Designing a minibinder for an Enterococcus OsmC/Ohr family protein

This site on an OsmC/Ohr family protein from Enterococcus poses a mixed chemical problem. Nonpolar side chains lie among positively charged lysines, an arginine and several neutral polar groups, so a binder has to cover greasy surface without leaving buried polar atoms unpaired. All structures and outcomes here are computed predictions, and no binding has been measured.

Target sequence: MELISSEKGFELVHQSGNWVLKKEIGFSPVEMLVASIGACGAYVYEKILTNSHIDFTIEKVDISYERTEEKQAKPLSSVAITFSIKVAEEKQGKAERALKLIGNNCPVIQSLDPEITVVENVIFV

Starting 63-residue minibinder: PEEIIEALIEAIVEELVRLFEENFPDPPNQDDIELLVDFFASQIGDPDVRERIYERMKERVRP

Modelled complex:
């Protein structure tokens, strides 16, 4: 994994195209961390639902976050992941309870400072 | 033999009880038990063994 410096900012090198890690042109470093949290949560959620034989379609994943003003660096303080999914009505209760398995089984979430609050939500569409 | 199978089931259930308490701190729900067994014991293909594990989990995590 390699970062290079260009007039656009730092770029994550990838054979299918570099990713610009600068706000407004691409995503900032904090935004990339938040995206990795959301994606990891989504993949774990999919695995849980698949293993429980719940047919699903994830229509989108909304991710919001907050940074604390209590420290000069303004570190990440909270992340909220909201899954909008299609699931049969009789399975929706179980799919909602499945959210409880995400946090302890997501490597990205488990790598975070435990002071960072991560919350998972589901909306049935 | 059955004695060996029962010993293996008991060992699996002991680990699953630990994992259950880590993931579901609230009072037991049947869906929670099924979700846990399906997620952590997905590689156990024998339906009879899976059912015995599920029933032992229900006994161990009763409120």
């Amino acid at each position: 994994m390699e970062l290079i410096s260009s007039e656009k900012g730092f770029e994550l090198v990838h054979q299918s195209g570099n990713w610009v890690l600068k706000k407004e042109i691409g995503f900032s470093p904090v935004e990339m961390l938040v995206a990795s949290i959301g994606a990891c949560g989504a993949y774990v959620y999919e695995k849980i639902l698949t293993n429980s034989h719940i047919d699903f379609t994830i229509e989108k994943v909304d991710i919001s976050y907050e940074r604390t003003e209590e420290k000069q660096a303004k570190p990440l303080s909270s992340v909220a992941i909201t899954f909008s999914i299609k699931v049969a009505e009789e399975k929706q209760g179980k799919a909602e309870r499945a959210l409880k398995l995400i946090g302890n089984n997501c490597p990205v979430i488990q790598s975070l400072d435990p002071e960072i609050t991560v919350v998972e939500n589901v909306i049935f569409v | 033999p059955e004695e060996i199978i029962e010993a293996l089931i008991e060992a699996i259930v002991e680990e699953l009880v630990r994992l259950f308490e880590e993931n579901f701190p609230d009072p037991p729900n049947q869906d929670d038990i099924e979700l846990l067994v399906d997620f952590f014991a997905s590689q156990i293909g024998d339906p009879d063994v899976r059912e015995r594990i599920y029933e032992r989990m229900k006994e161990r995590v009763r409120p």

At the start, the binder's first helix and the following loop reach target Arg97, Lys100, Leu101, Asn104 and Asn105. Its second helix runs from target Lys94 across to Lys47, Ile48 and Ser52. Each mutant is made from the running best, initially this design, and every change names a binder residue.

Problem: How does Phe24→Leu/Asp31→Glu/Asp32→Met compare with the starting design?

Solution: It ranks far lower, and the model cannot place it reliably. Originally, loop residue Phe24 rests on target Lys100 and Leu101, while in the second helix Asp31 touches target Lys94 and Asp32 forms a salt bridge with target Arg97. Methionine cannot replace that charge and leucine offers less surface, so either may contribute.

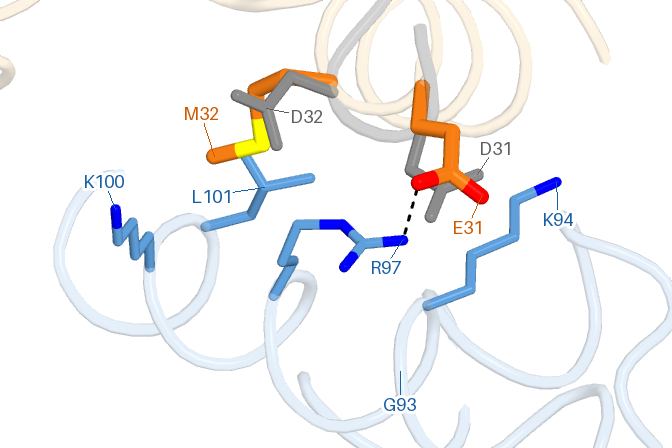
Asp32→Met and Asp31→Glu near target Lys94 and Arg97, with old side chains gray, new ones orange and target residues blue. Here and below, any dashes link polar atoms that lie close in one sampled model; the text counts only contacts that most of the models share.

Problem: What follows from Asn23→Asp/Asp31→Asn/Glu34→Arg?

Solution: Binding is far less likely, by the model, and no dependable arrangement emerges. Asn23, in the first helix, starts out hydrogen-bonded to target Asn105, and Glu34, in the second, pairs with target Lys94. Neutralizing one acid and reversing the charge of another beside that lysine plausibly turns attraction into repulsion.

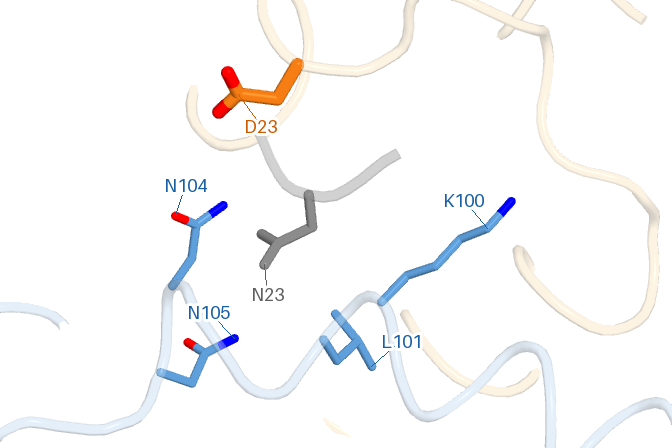
Asn23→Asp, laid onto the earlier design's pose, near target Leu101, Asn104 and Asn105.

Problem: Where does Glu22→Gln/Phe24→Trp/Asp26→Thr rank?

Solution: It ranks lower, with its position on the target uncertain. In the running best, Glu22 makes a backbone hydrogen bond with target Asn104, and loop residue Asp26 pairs with target Lys100. Threonine lacks that charge, and tryptophan may be too bulky to replace Phe24.

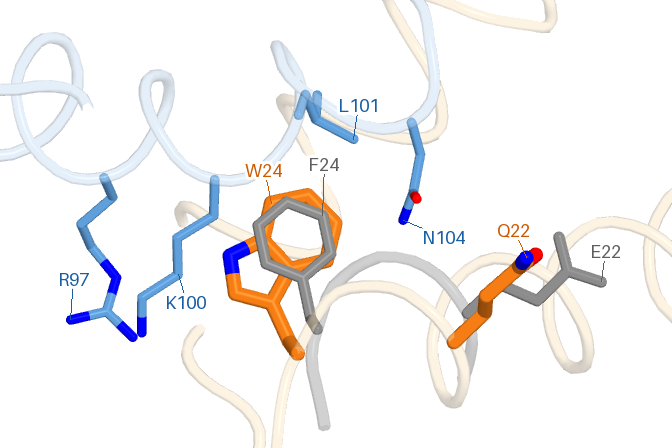
Phe24→Trp and Glu22→Gln near target Lys100, Leu101 and Asn104.

Problem: How does Phe24→Tyr/Asp38→Gly/Ser42→Pro fare?

Solution: It is predicted to bind more weakly, and its new contacts are unresolved. Glycine removes the Asp38 side chain that hydrogen-bonds to target Ser52, while proline constrains the loop near target Asn51. Both could disturb the end of the second helix, so the tyrosine cannot be judged separately.

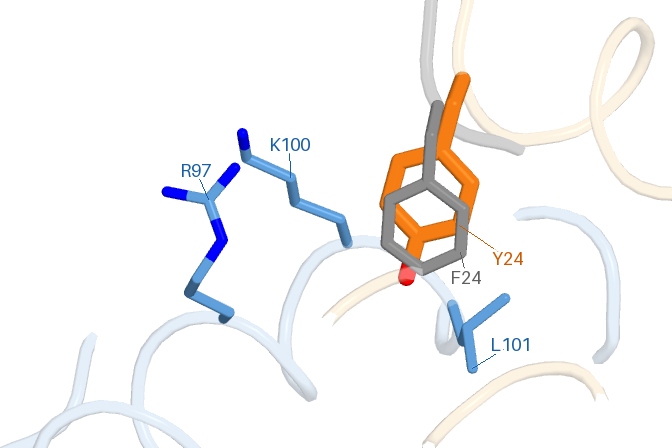
Phe24→Tyr beside target Arg97, Lys100 and Leu101.

Problem: What is the effect of Phe24→Tyr/Asp26→Glu/Glu34→Asp?

Solution: The mutant ranks lower and has no trustworthy placement. Both acids keep their charge but alter their reach, which may spoil the original salt bridges to target Lys100 and Lys94. The tyrosine's part is again unclear.

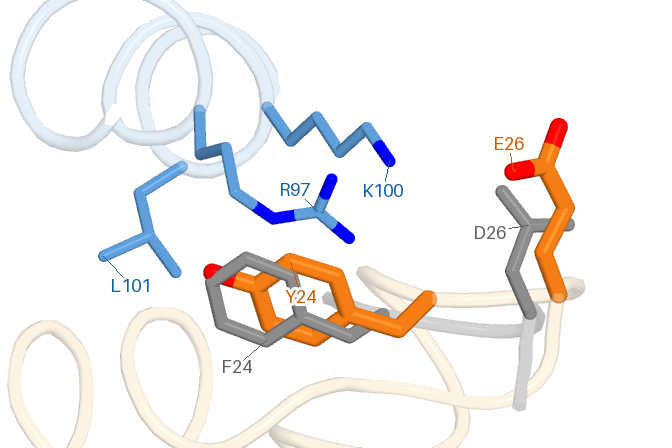
Phe24→Tyr and Asp26→Glu near target Arg97, Lys100 and Leu101.

Problem: What happens with Leu36→Thr/Phe40→Tyr/Arg62→Gly?

Solution: It ranks far higher and becomes the running best, carrying all three changes forward. In the second helix, Phe40 only grazes target Leu101 and Asn105, whereas Tyr40 lies against both and hydrogen-bonds to Asn105. A ring tipped with a hydroxyl seems suited to this border between nonpolar and polar surface.

Binder Asn23 switches its hydrogen bond from target Asn105 to Asn104. Meanwhile Asn29 loses its packing against target Arg97, and Asp38 its hydrogen bond to target Ser52. Thr36 gives up a faint contact with target Leu101, and position 62 has no lasting contact before or after. Tyr40 is the most visible explanation, but its effect is not isolated.

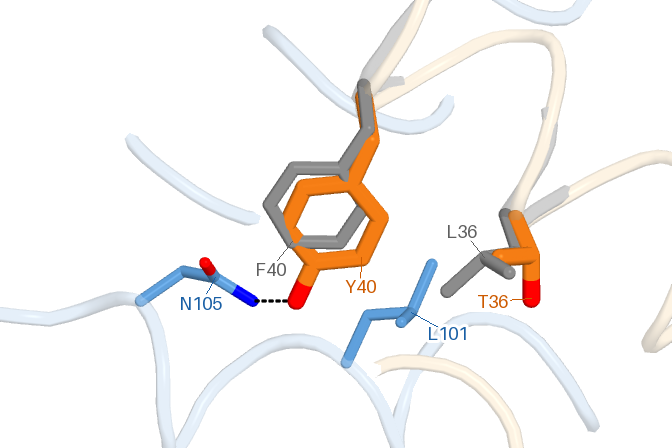
Phe40→Tyr and Leu36→Thr beside target Leu101 and Asn105.

Problem: How does Asn23→Tyr/Asp38→Asn/Phe39→Tyr compare with the running best?

Solution: Predicted binding is much weaker. Tyr23 touches target Leu101 and Asn104 but lacks the asparagine's hydrogen bond. Asn38 gains a hydrogen bond to target Ser52 while losing its charge, and Tyr39 keeps the contacts with target Lys47, Ile48 and Asn105. The lost bond, the lost charge or an unpaired hydroxyl at 39 could be responsible.

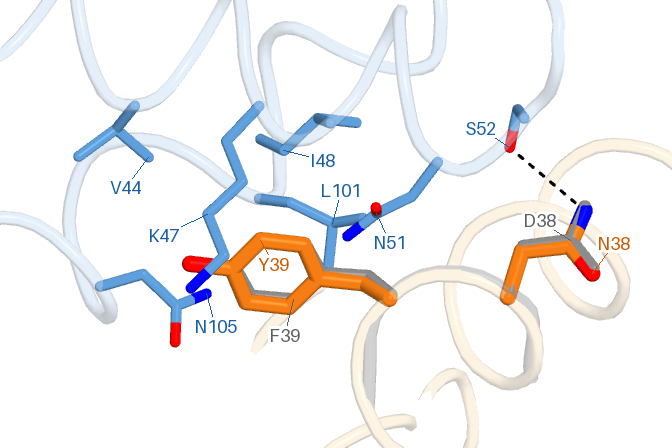
Phe39→Tyr and Asp38→Asn among target Lys47, Ile48, Asn51 and Ser52.

Problem: What does Asp26→Glu/Ser42→Asn do?

Solution: The rank is essentially unchanged, and neither change is kept. In this background, neither acid at 26 holds a contact with the target. Asn42 sits more closely against target Asn51 than serine does, without evident benefit.

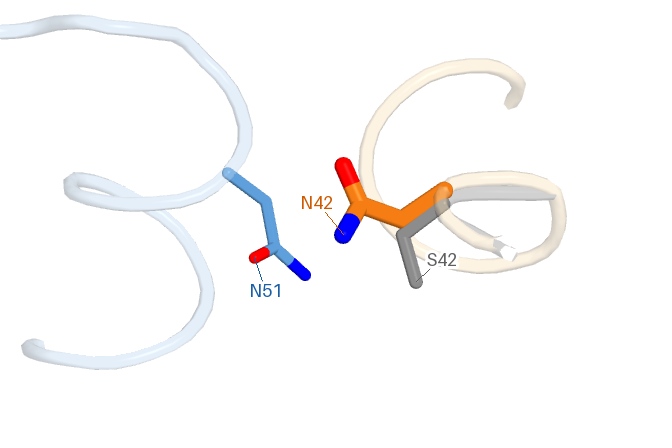
Ser42→Asn beside target Asn51.

Problem: How does the loop respond to Phe24→Tyr/Pro27→Asn?

Solution: The mutant is more likely to bind, by the model, and becomes the running best. Tyr24 retains the ring's contacts with target Lys100 and Leu101, leans on target Arg97 and hydrogen-bonds to its backbone. Asn27 brushes that arginine, which proline does not, and binder Asp38 regains its bond to target Ser52. The hydroxyl may anchor the loop. Earlier Tyr24 mutants rank lower, however, so any benefit seems to depend on the other residues present.

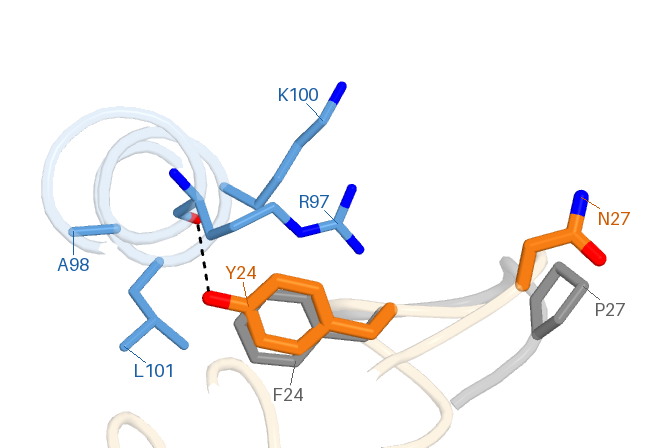
Phe24→Tyr and Pro27→Asn near target Arg97, Lys100 and Leu101.

Problem: Where does Glu22→Tyr/Asn23→Gln/Tyr24→Glu stand?

Solution: It ranks far lower. Gln23 loses the hydrogen bond to target Asn104, and Glu24 merely skims target Lys100, giving up the ring's packing and backbone bond. Tyr22 settles against target Asn104, and the loop gains contacts, including a salt bridge from Asp26 to target Lys100. These apparently cannot offset the losses.

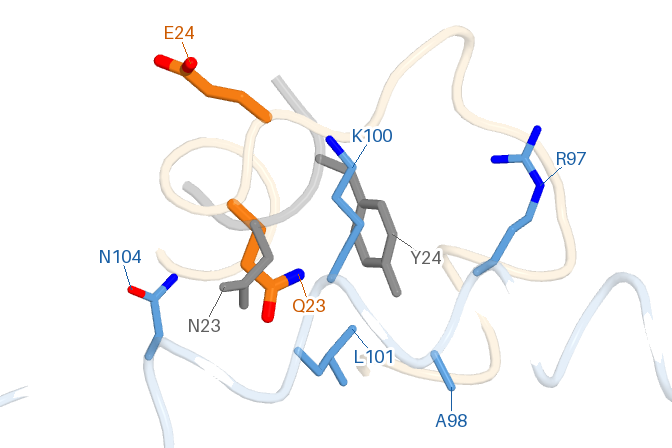
Asn23→Gln and Tyr24→Glu near target Arg97, Lys100, Leu101 and Asn104.

Problem: What is predicted for Glu34→Phe/Tyr40→Ser?

Solution: It is predicted to bind far more weakly. Phe34 hardly reaches target Lys94 and cannot form the salt bridge, while Ser40 loses the tyrosine's hold on target Asn105. Binder Asp38 also loses its bond to target Ser52, though Asn27 gains a backbone bond with target Arg97. Removing two attachments from one helix probably explains the drop.

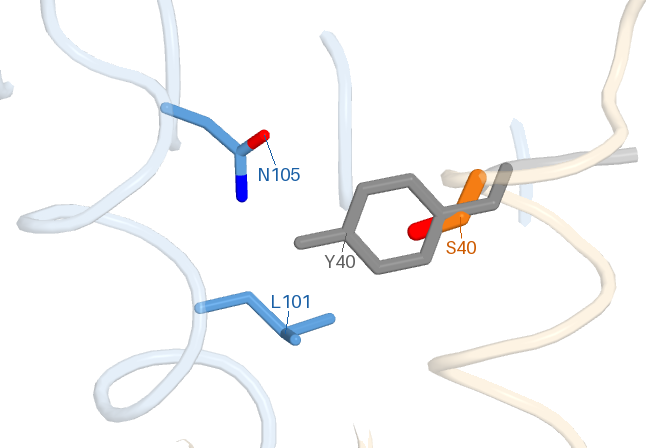
Tyr40→Ser beside target Leu101 and Asn105.

Problem: How does Glu22→Ser/Phe39→Gln fare?

Solution: This mutant ranks lower. Position 22 stays at the fringe of target Asn104. Gln39 keeps contact with target Ile48, trades Lys47 for Leu101, and hydrogen-bonds to target Asn51 and Asn105. Such bonds must compete with water, and here they may be worth less than a phenyl ring against nonpolar surface.

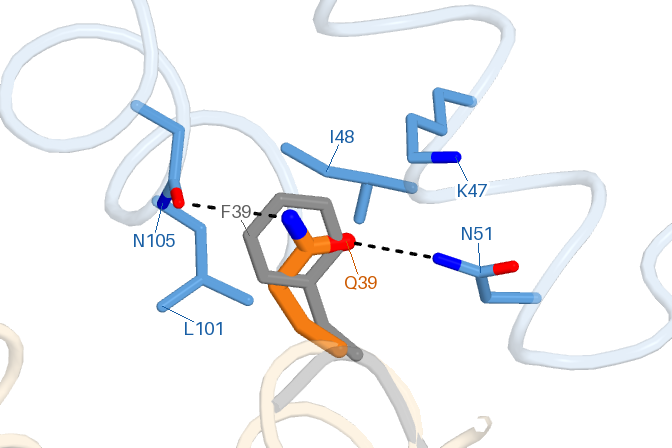
Phe39→Gln among target Lys47, Ile48, Asn51 and Asn105.

Problem: What comes of Asn23→Ser/Leu35→Ala/Tyr40→Phe?

Solution: By the model, it is far less likely to bind, and no reliable complex forms. Leu35, in the second helix, normally nestles against target Lys94, Arg97 and Ala98, where alanine probably leaves a gap. Serine may fall short of target Asn104, and phenylalanine lacks the hydroxyl for target Asn105. Their separate costs are unknown.

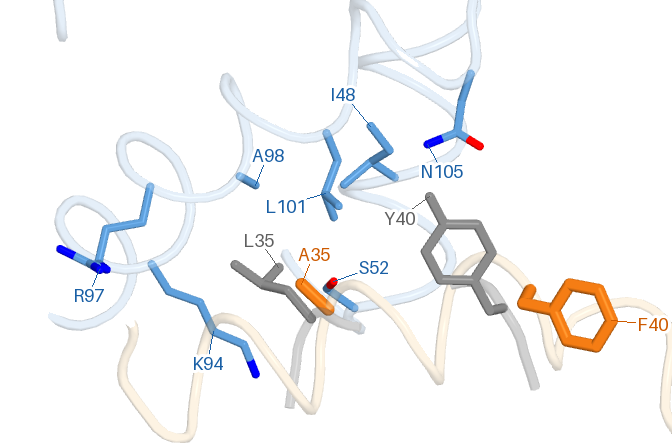
Leu35→Ala and Tyr40→Phe near target Lys94, Arg97, Ala98 and Asn105.

Problem: What is the effect of Leu19→Lys/Asp26→Val/Pro63→Leu?

Solution: It ranks higher, and all three changes enter the running best. Position 19 in the first helix and position 63 at the chain's end make no persistent target contact, and Val26 brushes target Arg97 just as aspartate does. The contacts do not explain this gain.

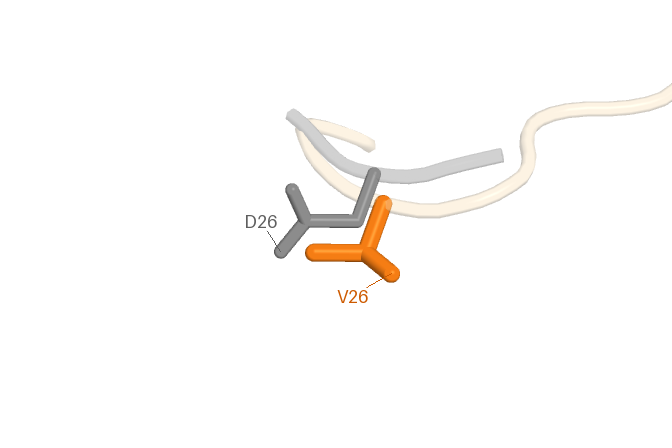
Asp26→Val, with no target residue close enough to be drawn.

Problem: How does Tyr24→Trp/Asp31→Glu compare?

Solution: Much weaker binding is predicted. Trp24 still covers target Lys100 and Leu101 but loses both the packing and the backbone bond at target Arg97, although binder Asn29 and Asp32 gain contacts there. Glu31 touches target Lys94 as before, and Asp38 loses its bond to target Ser52. The larger ring seems a poor substitute for tyrosine, though Glu31 may also contribute.

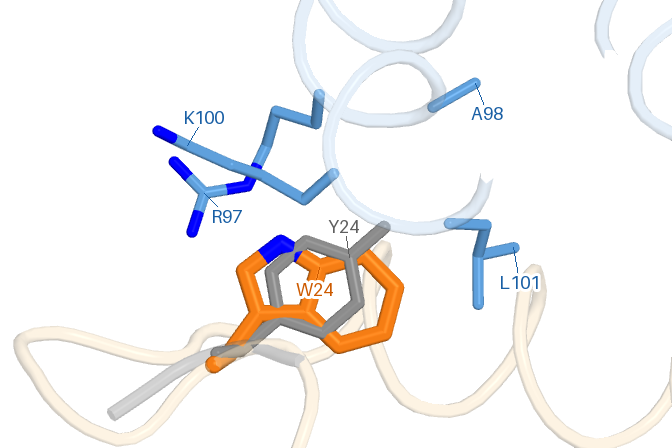
Tyr24→Trp beside target Arg97, Ala98, Lys100 and Leu101.

Problem: What follows from Asn29→Gln/Asp32→Glu/Asp38→Asn?

Solution: The design ranks far lower. Glu32 touches target Arg97 without the salt bridge that aspartate makes. That arginine instead pairs with binder Asp31 and hydrogen-bonds to Gln29, whose predecessor only grazes it. Asn38 preserves the contacts with target Asn51 and Ser52. The geometry at 32 may matter, as may the lost charge at 38.

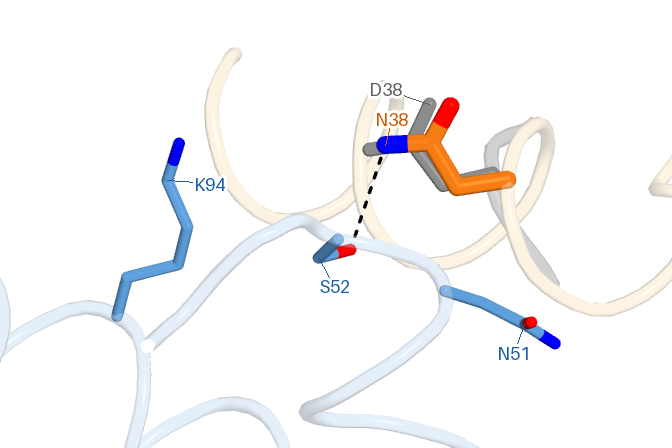
Asp38→Asn near target Asn51, Ser52 and Lys94.

Problem: What does Glu15→Met/Val49→Ile/Met57→Val do?

Solution: It is about as likely to bind, by the model, and the running best stays. These positions in the binder's first and third helices do not engage the target before or after, consistent with the neutral result.

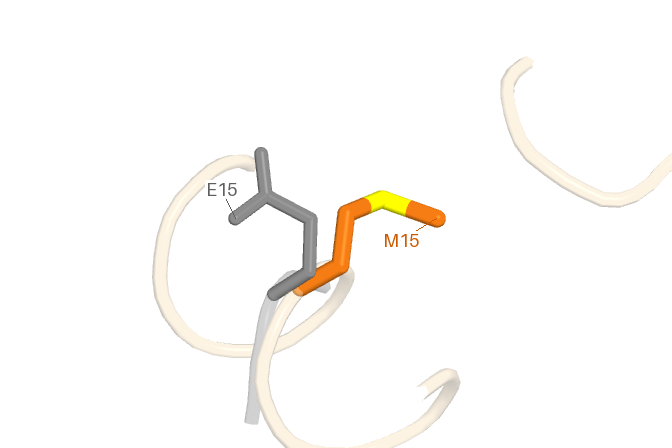
Glu15→Met, with no target residue near enough to be shown.

Problem: Where does Tyr24→Trp/Asn29→Tyr rank?

Solution: It ranks lower. Trp24 now keeps contact with target Arg97, Lys100 and Leu101, Tyr29 rests on that arginine, and Tyr40 gains contact with target Leu101. Yet the hydrogen bonds from position 24 to the target backbone and from Asp38 to target Ser52 disappear again, suggesting that added packing does not replace them.

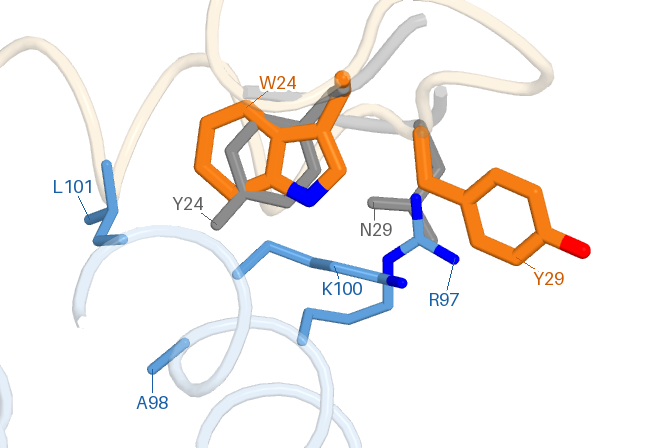
Tyr24→Trp and Asn29→Tyr near target Arg97, Lys100 and Leu101.

The overall best carries Leu19→Lys/Phe24→Tyr/Asp26→Val/Pro27→Asn/Leu36→Thr/Phe40→Tyr/Arg62→Gly/Pro63→Leu. It ranks far higher than the start, and its interface is predicted with confidence.

Final sequence: PEEIIEALIEAIVEELVRKFEENYPVNPNQDDIELTVDFYASQIGDPDVRERIYERMKERVGL

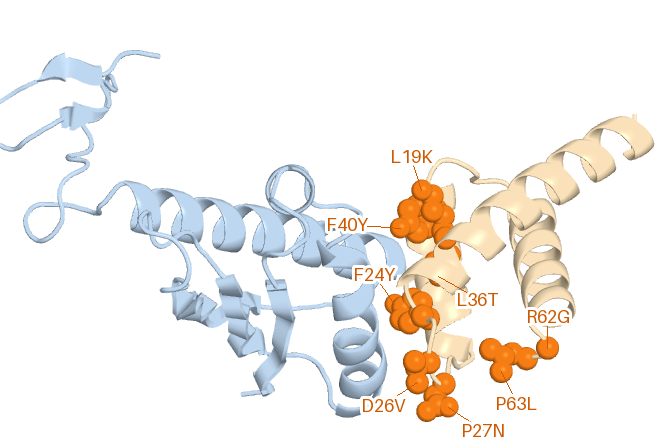
The final complex, with the target pale blue, the binder pale orange and side chains that differ from the start as orange spheres.

The predictions favor a binder with nonpolar contacts bordered by well-placed hydrogen bonds. Leu35 fits against target Lys94, Arg97 and Ala98, and Phe39 against target Lys47 and Ile48. Tyrosines at 24 and 40 combine packing with bonds to the backbone of target Arg97 and to target Asn105, respectively, while the short amide of Asn23 serves target Asn104.

They also favor acids of suitable reach along the second helix: Asp32 for target Arg97, Glu34 and Asp31 by target Lys94, and Asp38 for target Ser52. Because every mutant combines changes, each preference is an inference. On that footing, the predictions argue against tryptophan or a nonaromatic residue at 24, replacing Asn23, shrinking 35 or 40, adding polarity at 39, and neutralizing or resizing those acids, even when new contacts appear.